The target is disease resistance RPP8-like protein 2 from fabids, a group of flowering plants; the chain shown may be only one domain of it. The binder is a nanobody, a single antibody domain that reaches its target through three loops, CDR1 to CDR3. No laboratory measurement stands behind anything below: structures and outcomes alike are computed.

Target sequence: MPELEKLSKLKSLYFFSGSYTGKTMVCSMGGFAQLEVLKFWMLHELEEWIVEEQAMRRLKKLEIRSCKNLKVSTGLKHLKTIRELKVKDMPVEFTKAINEIIPF
Starting binder sequence: QVKLEESGGGSVQTGGSLRLTCAASGRTSRLNVMGWFRQAPGKEREFVSGIYLATGKTGYADSVKGRFTISRDNAKNTVDLQMNSLKPEDTAIYYCAASSDLITLSIEEDYQYWGQGTQVTVSS

This is the structural model for those sequences.
């Protein structure tokens, strides 16, 4: 993740089944500065997603599907630029957390 | 598995009011959003208003903001659209839509279930 965050021209990032392994994903402060589209699909090992302040400050589209164990999220309130959202087949804990931060 | 039925459409003069109701039946406990779209003759269908069923947060198209109010009754599985200060440009078929996914309210393509529509006609 840290190496991907430094790609200053990266505008779209898609993680599909098997493409990310680990229980925790951290989107660090100031990371993914140009990222506009983020999609997670079938990341079965992921349990926790941490979004630090100023991470993904241009993120417009977030799609998260079928990450069966992703129940813990921190810093979702920092995602203030989202214009398109799709959350499908996720744990109730995650869906509730994303629902609370929908300002858009 | 989810059926949506609109009611409350009809004819009214400019400045008038109408209240539309959408009733959901079937496997409604899994619904996350409901909304209203409309299609005037010769035009593409457009977003009017929507609501997140768990939180009650709402969204409106700019053209109806301040005139229309969406509300929900989770016990009855209904969503109402109160339409005030109606104008001739509000004339359209109004469609109820719903999704079991948590989606952006204004994105028509992400809604899974659709009603048959109810006509609203606003005369000069």
């Amino acid at each position: 993740m840290p190496e991907l965050e430094k790609l200053s021209k990266l505008k779209s990032l898609y993680f599909f089944s098997g493409s990310y392994t680990g229980k925790t994903m951290v989107c660090s402060m100031g990371g993914f500065a140009q990222l506009e589209v983020l999609k997670f699909w079938m990341l079965h090992e992921l349990e926790e997603w941490i979004v630090e302040e100023q991470a993904m400050r241009r993120l417009k589209k977030l799609e998260i599907r079928s990450c069966k164990n992703l129940k813990v999220s921190t810093g979702l309130k920092h995602l203030k630029t989202i214009r398109e959202l799709k959350v499908k087949d996720m744990p109730v804990e995650f869906t509730k957390a994303i629902n609370e931060i929908i300002p858009f | 598995q989810v059926k949506l039925e609109e009611s409350g459409g009809g004819s009214v003069q400019t400045g008038g009011s109408l209240r539309l109701t959408c009733a959901a039946s079937g496997r409604t406990s899994r619904l996350n959003v409901m909304g209203w779209f409309r299609q005037a003759p010769g035009k593409e269908r457009e977003f009017v208003s929507g609501i997140y069923l768990a939180t009650g947060k709402t969204g409106y198209a700019d053209s109806v903001k301040g005139r229309f109010t969406i509300s929900r009754d989770n016990a009855k599985n209904t969503v109402d659209l109160q339409m005030n200060s109606l104008k001739p440009e509000d004339t359209a078929i109004y469609y109820c839509a719903a999704s079991s996914d948590l989606i952006t309210l204004s994105i028509e393509e992400d809604y899974q279930y659709w009603g048959q529509g109810t006509q609203v006609t606003v005369s000069s």

Residues are numbered sequentially along each chain, so the binder's numbers follow no antibody scheme. "The parent" is always the best design so far, beginning with the starting binder.

The site on the target combines a strand (E84 to K88), a helix (T95 to E100) and loop residues, notably R83, D89, I102, P103 and F104. In the starting model, CDR3 lies along the strand: the binder's L102 and T104 form backbone hydrogen bonds with V87 and L85, L102 also fills a greasy patch made by L85, V87, I98 and I102, and D101 forms a salt bridge with K88. In CDR2, Y52 rests on the target's I102, T55 touches N99, and the K57 side chain hydrogen-bonds to the backbone of E100 and I102.

## Variant 1: T55S and K57D

Q: If T55S and K57D went into the binder together, would the complex with the target be more or less stable?

A: Less stable, by prediction, so the parent is unchanged. Both positions are in CDR2. In the parent, T55 touches the target's N99 and the K57 side chain hydrogen-bonds to the backbone of E100 and I102. The variant has no reliably predicted placement, so its new contacts can't be read. K57D reverses a charge and shortens the side chain, which probably costs those hydrogen bonds, but the pair doesn't show which substitution matters.

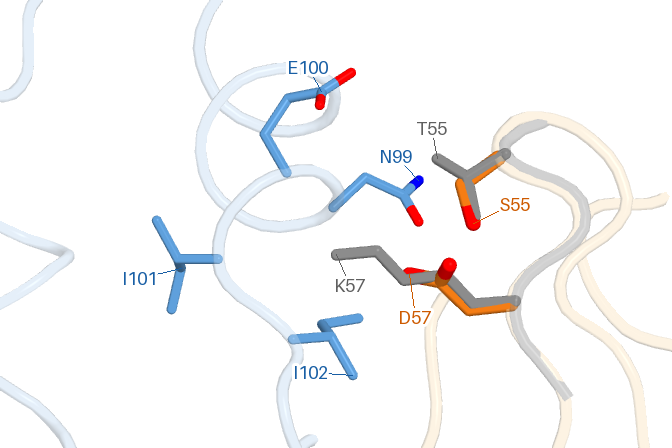
Binder substitutions T55S and K57D, laid onto the earlier design's pose, near target residues N99, E100, I101 and I102; old side chains are gray, new ones orange and target residues blue. In every panel, a dashed line is a polar contact in that particular model; some don't hold up in repeat predictions, and the text doesn't count them.

## Variant 2: A54Y

Q: Would you be so kind as to tell me whether the A54Y variant binds the target more tightly or more loosely than the parent does?

A: More tightly, according to the prediction, and Y54 is carried forward in the new parent. In CDR2, A54 has only a slight contact with the target's N99. Y54 rests against K96 and forms a hydrogen bond with it, while L102 in CDR3 also gains contact with T95. Tyrosine is larger than alanine and has a polar hydroxyl, so the added contact with K96 may contribute to the gain.

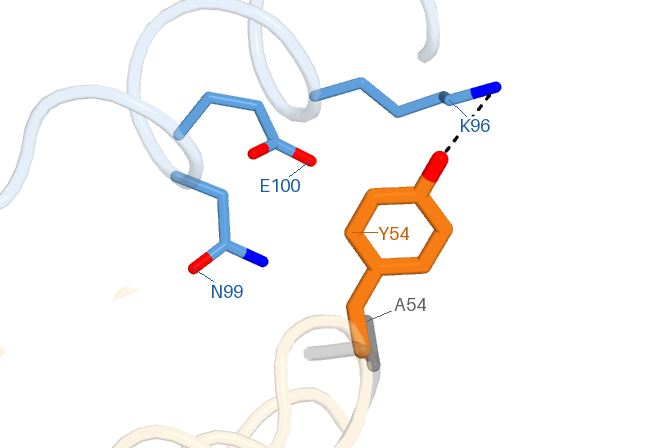
Binder substitution A54Y near target residues K96, N99 and E100.

## Variant 3: Y54S

Q: Is Y54S likely to make the binder stickier toward the target?

A: No, its stickiness is predicted to be about unchanged, and the parent keeps Y54. Serine gives up the hydrogen bond and the broad contact with the target's K96, leaving only a light brush with K96 and N99. The modelled contacts don't explain why so little is lost. Serine is small but polar, so the result cautions against treating the K96 contacts as essential.

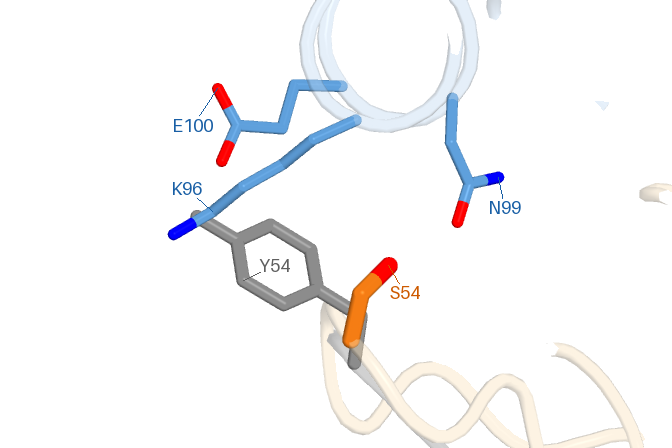
Binder substitution Y54S near target residues K96, N99 and E100.

## Variant 4: D110S

Q: Would you please tell me where the D110S variant stands relative to the parent in terms of binding the target?

A: Behind the parent, in the prediction, so D110 stays. This CDR3 aspartate forms a salt bridge with the target's K86. S110 makes no lasting contact, and nearby I107 also loses its contact with E84. Serine has no charge to pair with a lysine, which is the likely reason for the setback.

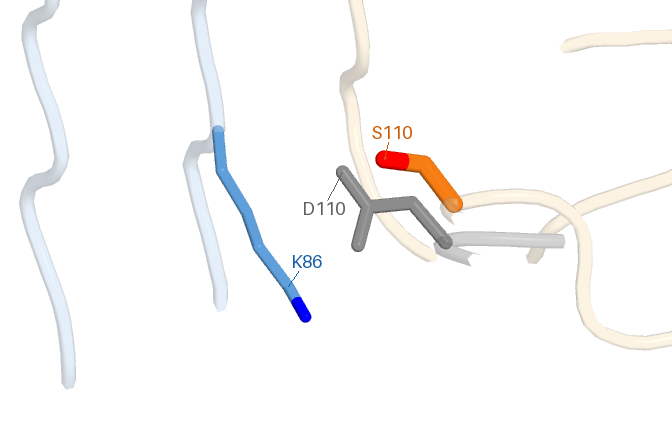
Binder substitution D110S near target residue K86.

## Variant 5: I103F

Q: If I103F went into the binder, would the complex with the target be more or less stable?

A: Less stable, the model predicts, and I103 is retained. In the parent, this CDR3 residue only grazes the target's L85 and K86. F103 lies more fully against K86, so the variant gains contact and still falls behind. The contacts don't explain the loss; perhaps the bulkier ring carries a cost that they don't show.

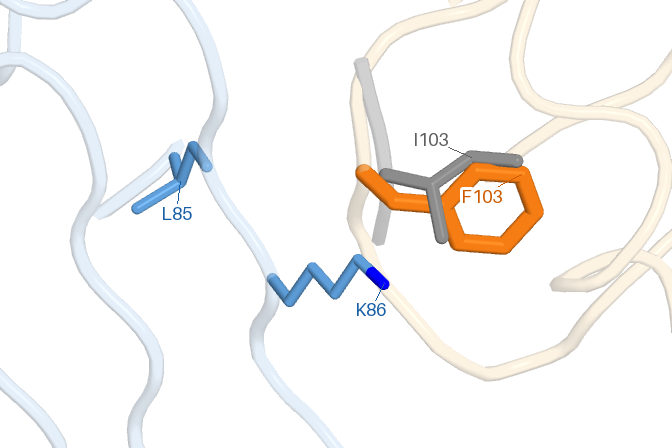
Binder substitution I103F near target residues L85 and K86.

## Variant 6: N32D

Q: Would you be so kind as to tell me whether the N32D variant binds the target more tightly or more loosely than the parent does?

A: More loosely, as predicted, so N32 remains. N32, in CDR1, has a marginal contact with the target's T95, and D32 has no steady contact at all. Asparagine and aspartate are similar in size, so the main change is a new negative charge. That charge may be unwelcome here, though so small a change in contacts is thin evidence.

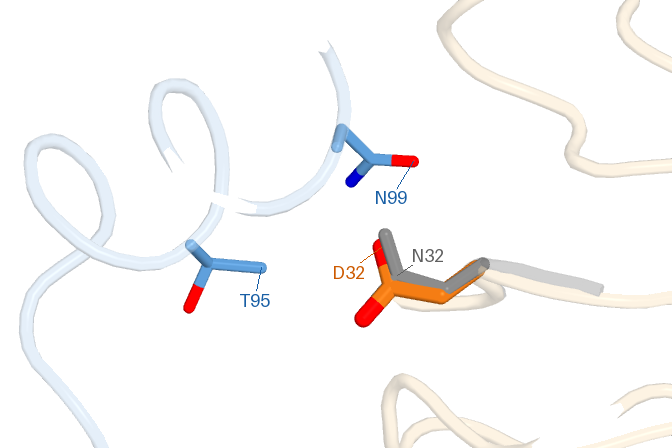
Binder substitution N32D near target residues T95 and N99.

## Variant 7: Y52L and T104F

Q: Are Y52L and T104F, made together, likely to make the binder stickier toward the target?

A: No, it is likely to be much less sticky, by prediction, and neither substitution is kept. In the parent, Y52 of CDR2 lies on the target's I102. T104 of CDR3 pairs with L85 backbone to backbone, adds a side-chain hydrogen bond to L85's backbone, and touches F104. The variant has no trustworthy pose. Phenylalanine can't replace threonine's side-chain hydrogen bond, a plausible part of the loss, but Y52L changes too and the blame can't be divided.

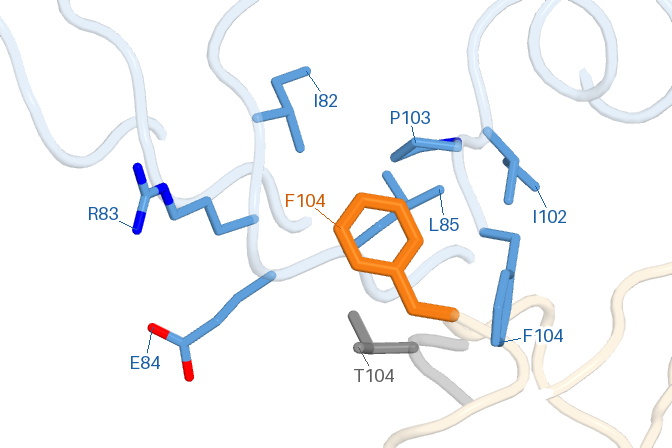
Binder substitution T104F near target residues I82, R83, E84, L85, I102, P103 and F104.

## Variant 8: T55I and K57F

Q: Would you please tell me where the variant with T55I and K57F stands relative to the parent in terms of binding the target?

A: Far behind the parent, the prediction says, so T55 and K57 stay. In the parent, T55 sits against the target's N99 and the K57 side chain hydrogen-bonds to the backbone of E100. The model can't place the variant with confidence. Both new side chains are greasy and unable to hydrogen-bond, which probably suits this polar edge of the site poorly. The separate effects remain unknown.

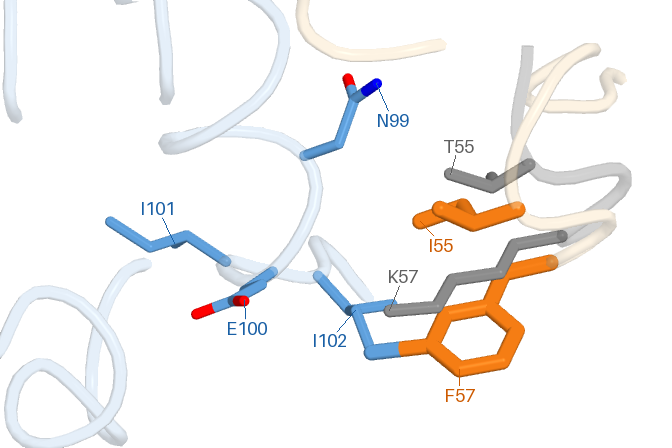
Binder substitutions T55I and K57F near target residues N99, E100, I101 and I102.

## Variant 9: D101Q and L102V

Q: If D101Q and L102V went into the binder, would the complex with the target be more or less stable?

A: Much less stable, on the model's prediction, and the parent stands. Both residues are in CDR3. D101 holds the target's K88 through a salt bridge, while L102 reaches L85, V87, T95, I98, N99 and I102 and pairs with V87 through its backbone. The variant yields no dependable pose. Glutamine is neutral, so it can't keep the salt bridge, and valine is smaller than leucine; either change could contribute.

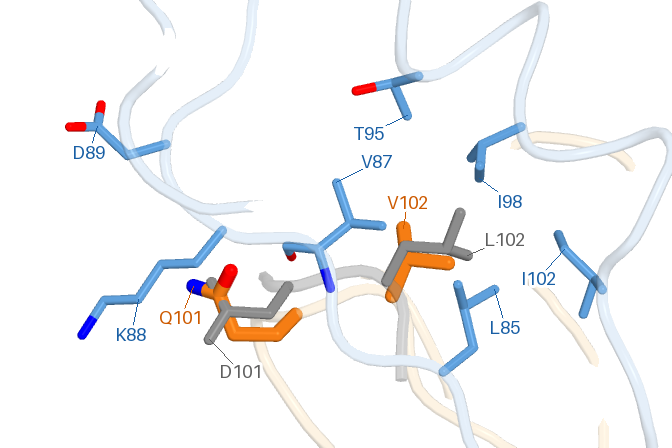
Binder substitutions D101Q and L102V near target residues L85, V87, K88, D89, T95, I98 and I102.

## Variant 10: Y52W and L102Y

Q: Would you be so kind as to tell me whether the variant with Y52W and L102Y binds the target more tightly or more loosely than the parent does?

A: Much more loosely, by prediction, so Y52 and L102 remain. Y52 covers the target's I102, and L102 occupies the greasy patch between strand and helix. No credible arrangement emerges for the variant. Tyrosine is bulkier and more polar than leucine, so it may fit that patch badly, but the tryptophan at position 52 could equally be at fault.

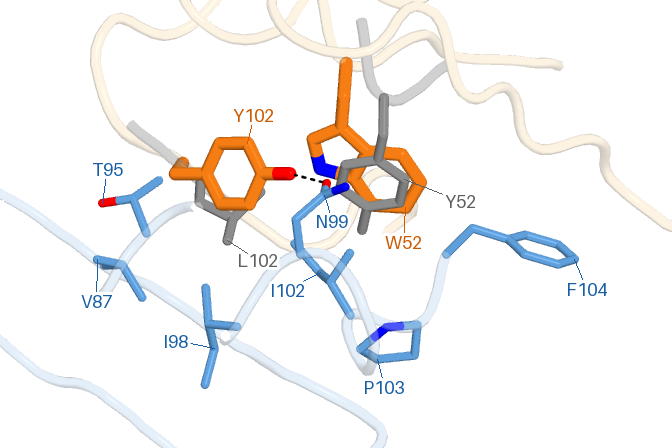
Binder substitutions Y52W and L102Y near target residues V87, T95, I98, N99, I102, P103 and F104.

## Variant 11: Y52R and I103P

Q: Are Y52R and I103P, made together, likely to make the binder stickier toward the target?

A: No, the variant is predicted to be much less sticky, and neither substitution is carried forward. Y52 rests on the target's I102, whereas I103 has only light contact with L85 and K86. The variant's pose is too uncertain to read. Arginine puts a charge where an aromatic ring met a greasy residue, and proline restricts the backbone of CDR3. Either could be harmful, and the pair doesn't separate them.

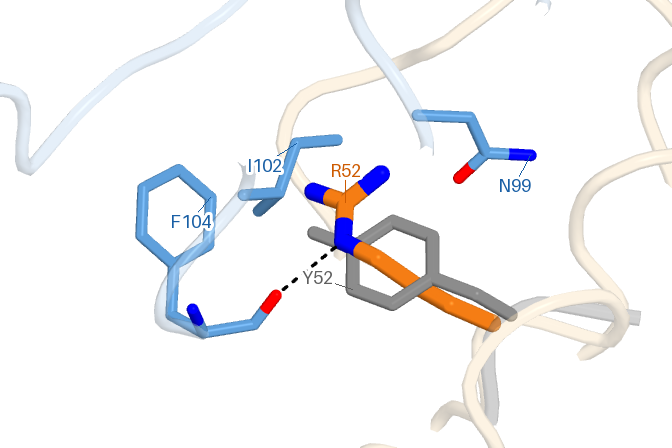
Binder substitution Y52R near target residues N99, I102 and F104.

## Variant 12: N32Q and T55G

Q: Would you please tell me where the variant with N32Q and T55G stands relative to the parent in terms of binding the target?

A: Far ahead of the parent, in the prediction, so Q32 and G55 join Y54 in the new parent. N32 has only a faint contact with the target's T95. Q32 lies against T95 and hydrogen-bonds to N99 through both its side chain and its backbone. At position 55, threonine's side-chain contact with N99 gives way to backbone hydrogen bonds from glycine, and Y54's backbone gains one to N99 too. The new hydrogen bonds around N99 probably help, but the two substitutions arrive together and can't be credited separately.

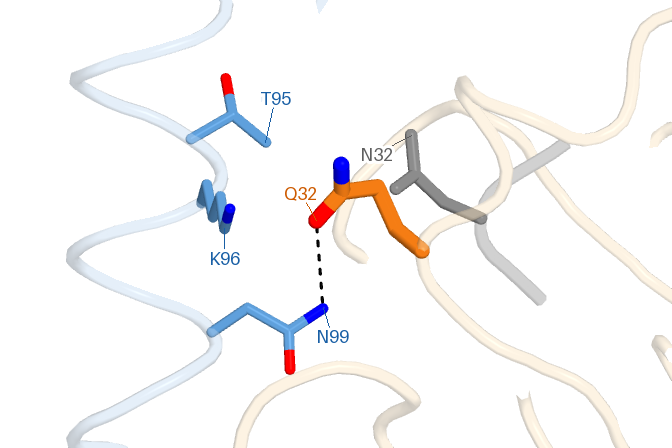
Binder substitution N32Q near target residues T95, K96 and N99.

## Variant 13: Y52N and L102A

Q: If Y52N and L102A went into the binder, would the complex with the target be more or less stable?

A: Much less stable, it is predicted, and the parent is unchanged. Y52 contacts the target's I102, and L102 contacts L85, V87, I98, N99 and I102. The variant can't be placed reliably. Both substitutions shrink the side chain, so lost greasy contact is a likely cause, with the shares of the two unresolved.

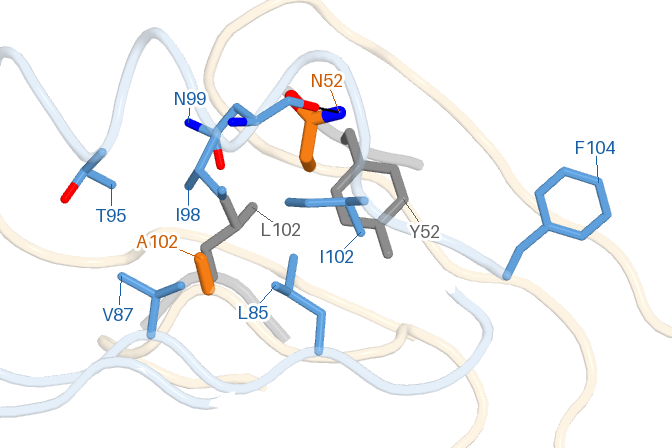
Binder substitutions Y52N and L102A near target residues L85, V87, T95, I98, N99, I102 and F104.

## Variant 14: Y52R and T104S

Q: Would you be so kind as to tell me whether the variant with Y52R and T104S binds the target more tightly or more loosely than the parent does?

A: Much more loosely, says the prediction, so both substitutions are dropped. This variant does have a readable pose. R52 leaves the target's I102, touches F104, and hydrogen-bonds to N99 and the backbone of L85. S104 hydrogen-bonds to E84 but loses T104's bonds with the backbone of L85. Elsewhere, D101 gains a hydrogen bond to the backbone of D89 and D110 a salt bridge with K88, while Q32 loses its hydrogen bonds to N99 and Y54 its contact with K96. The new polar contacts apparently don't repay the losses.

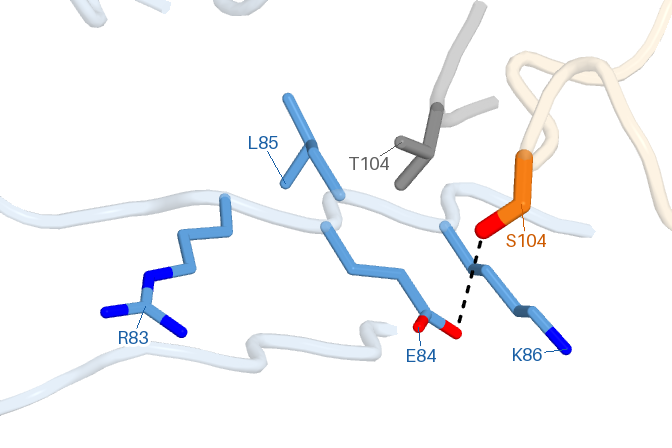
Binder substitution T104S near target residues R83, E84, L85 and K86.

## Variant 15: Y52F and G55A

Q: Are Y52F and G55A, made together, likely to make the binder stickier toward the target?

A: No, it is likely to be much less sticky, by prediction, and the parent keeps Y52 and G55. F52 still covers the target's I102 and adds F104, and D110 gains contact with K86. A55, however, loses both of G55's backbone hydrogen bonds to N99 and keeps only a trace of contact there. That loss is a plausible cause, but the missing tyrosine hydroxyl can't be ruled out.

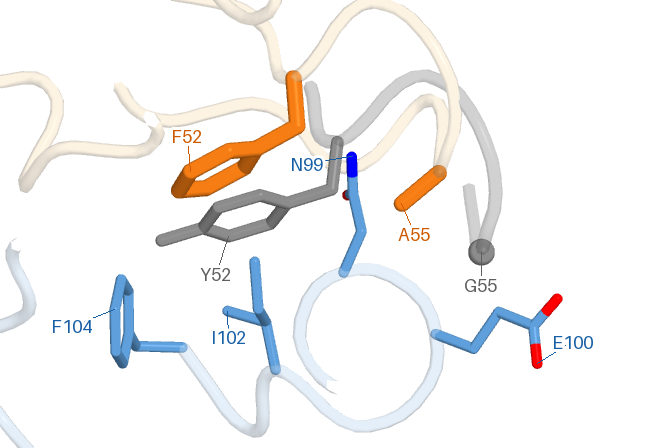
Binder substitutions Y52F and G55A near target residues N99, E100, I102 and F104.

## Variant 16: L102I and I103V

Q: Would you please tell me where the variant with L102I and I103V stands relative to the parent in terms of binding the target?

A: About level with the parent, the model predicts, so the parent's L102 and I103 stay. The binder's new I102 keeps the backbone pairing with V87 and the contacts with L85, V87, I98 and N99; it gains T95 and loses the target's own I102. V103 touches L85 as lightly as I103 does. D101 now sits near D89, a like charge. Each substitution swaps one greasy side chain for a similar one, which probably explains the small effect.

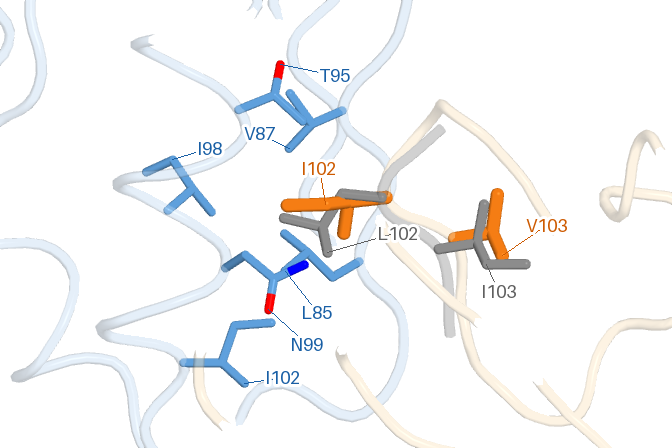
Binder substitutions L102I and I103V near target residues L85, V87, T95, I98, N99 and I102.

## Variant 17: L102F and D110F

Q: If L102F and D110F went into the binder, would the complex with the target be more or less stable?

A: Much less stable, in the prediction, and neither substitution is kept. The whole pose shifts. F102 keeps the backbone pairing with V87 and most of the greasy contacts, but not the one with the target's I102. F110 lies against E84 and K86 without D110's salt bridge to K86. D101 gains a salt bridge with K86 and K57 a hydrogen bond to the backbone of N99, yet Q32 loses all its contacts with T95 and N99. Phenylalanine's extra bulk and D110's lost charge are both possible causes.

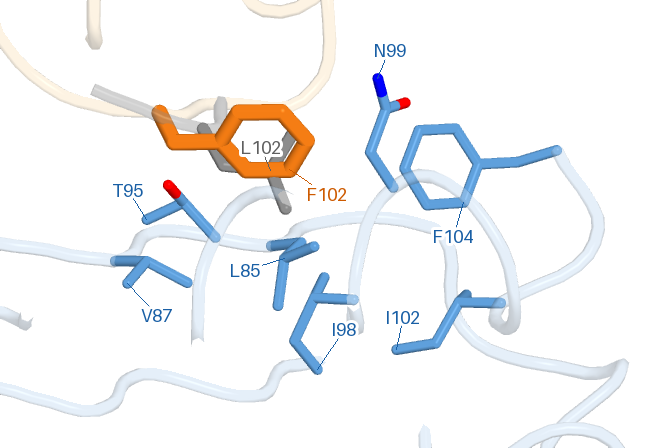
Binder substitution L102F near target residues L85, V87, T95, I98, N99, I102 and F104.

## Variant 18: L102H

Q: Would you be so kind as to tell me whether the L102H variant binds the target more tightly or more loosely than the parent does?

A: Much more loosely, by prediction, so L102 stays. L102 fills the patch formed by the target's L85, V87, I98, N99 and I102, and its backbone pairs with V87. The variant has no pose worth reading. This substitution is made alone, so the predicted loss belongs to it. Histidine is more polar than leucine and probably suits such greasy surroundings poorly.

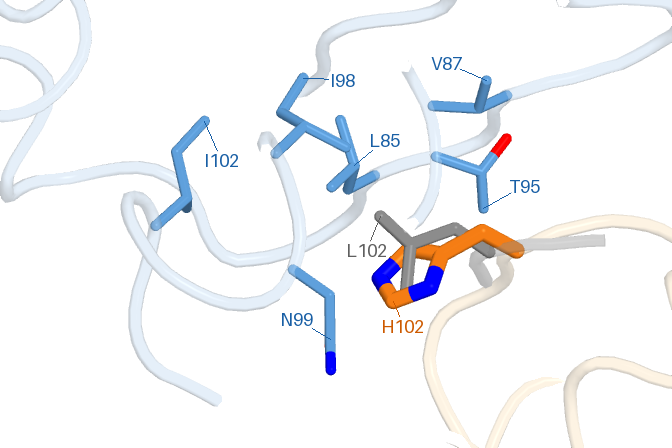
Binder substitution L102H near target residues L85, V87, T95, I98, N99 and I102.

## The best design and what the target wants

The overall best is the parent from variant 12, which carries N32Q, A54Y and T55G. It is predicted to bind far better than the starting binder, with moderate confidence in its modelled interface.

Final binder sequence: QVKLEESGGGSVQTGGSLRLTCAASGRTSRLQVMGWFRQAPGKEREFVSGIYLYGGKTGYADSVKGRFTISRDNAKNTVDLQMNSLKPEDTAIYYCAASSDLITLSIEEDYQYWGQGTQVTVSS

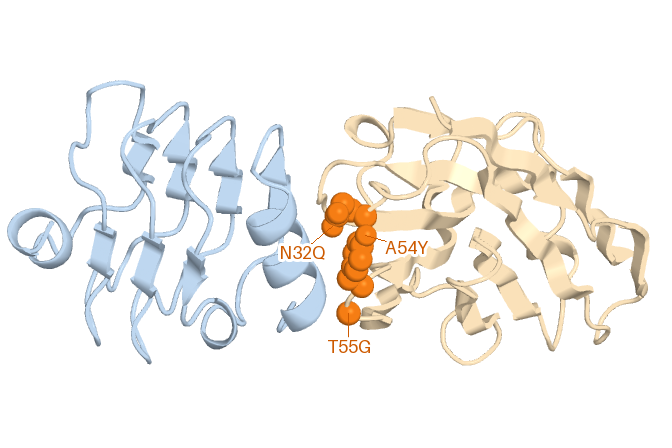
The whole final complex, with the target pale blue, the binder pale orange, and the side chains that differ from the start shown as orange spheres.

For this target, the predictions favor a medium-sized, greasy side chain at binder position 102, facing L85, V87, I98 and I102. Leucine serves, and isoleucine is about level when paired with I103V. Histidine alone does great predicted harm; valine, alanine, tyrosine and phenylalanine all appear in poor variants, but always with a second substitution.

Around the target's N99, the predictions favor glutamine at 32 together with glycine at 55, though their shares are unknown. Aspartate at 32 is best avoided, and alanine at 55 is suspect. At 54, tyrosine improves on alanine, but serine does about as well, so the position looks tolerant.

Facing the target's lysines, a negative charge at 110 is favored, since serine alone is worse. D101 probably plays a similar role opposite K88, although its only replacement comes alongside L102V.

Keeping Y52, K57 and T104 is the cautious choice: every variant that changes them is predicted to be worse, but none changes them alone. At 103, isoleucine is safe and phenylalanine unfavorable, even with more contact. More contact, then, is no guarantee of better predicted binding.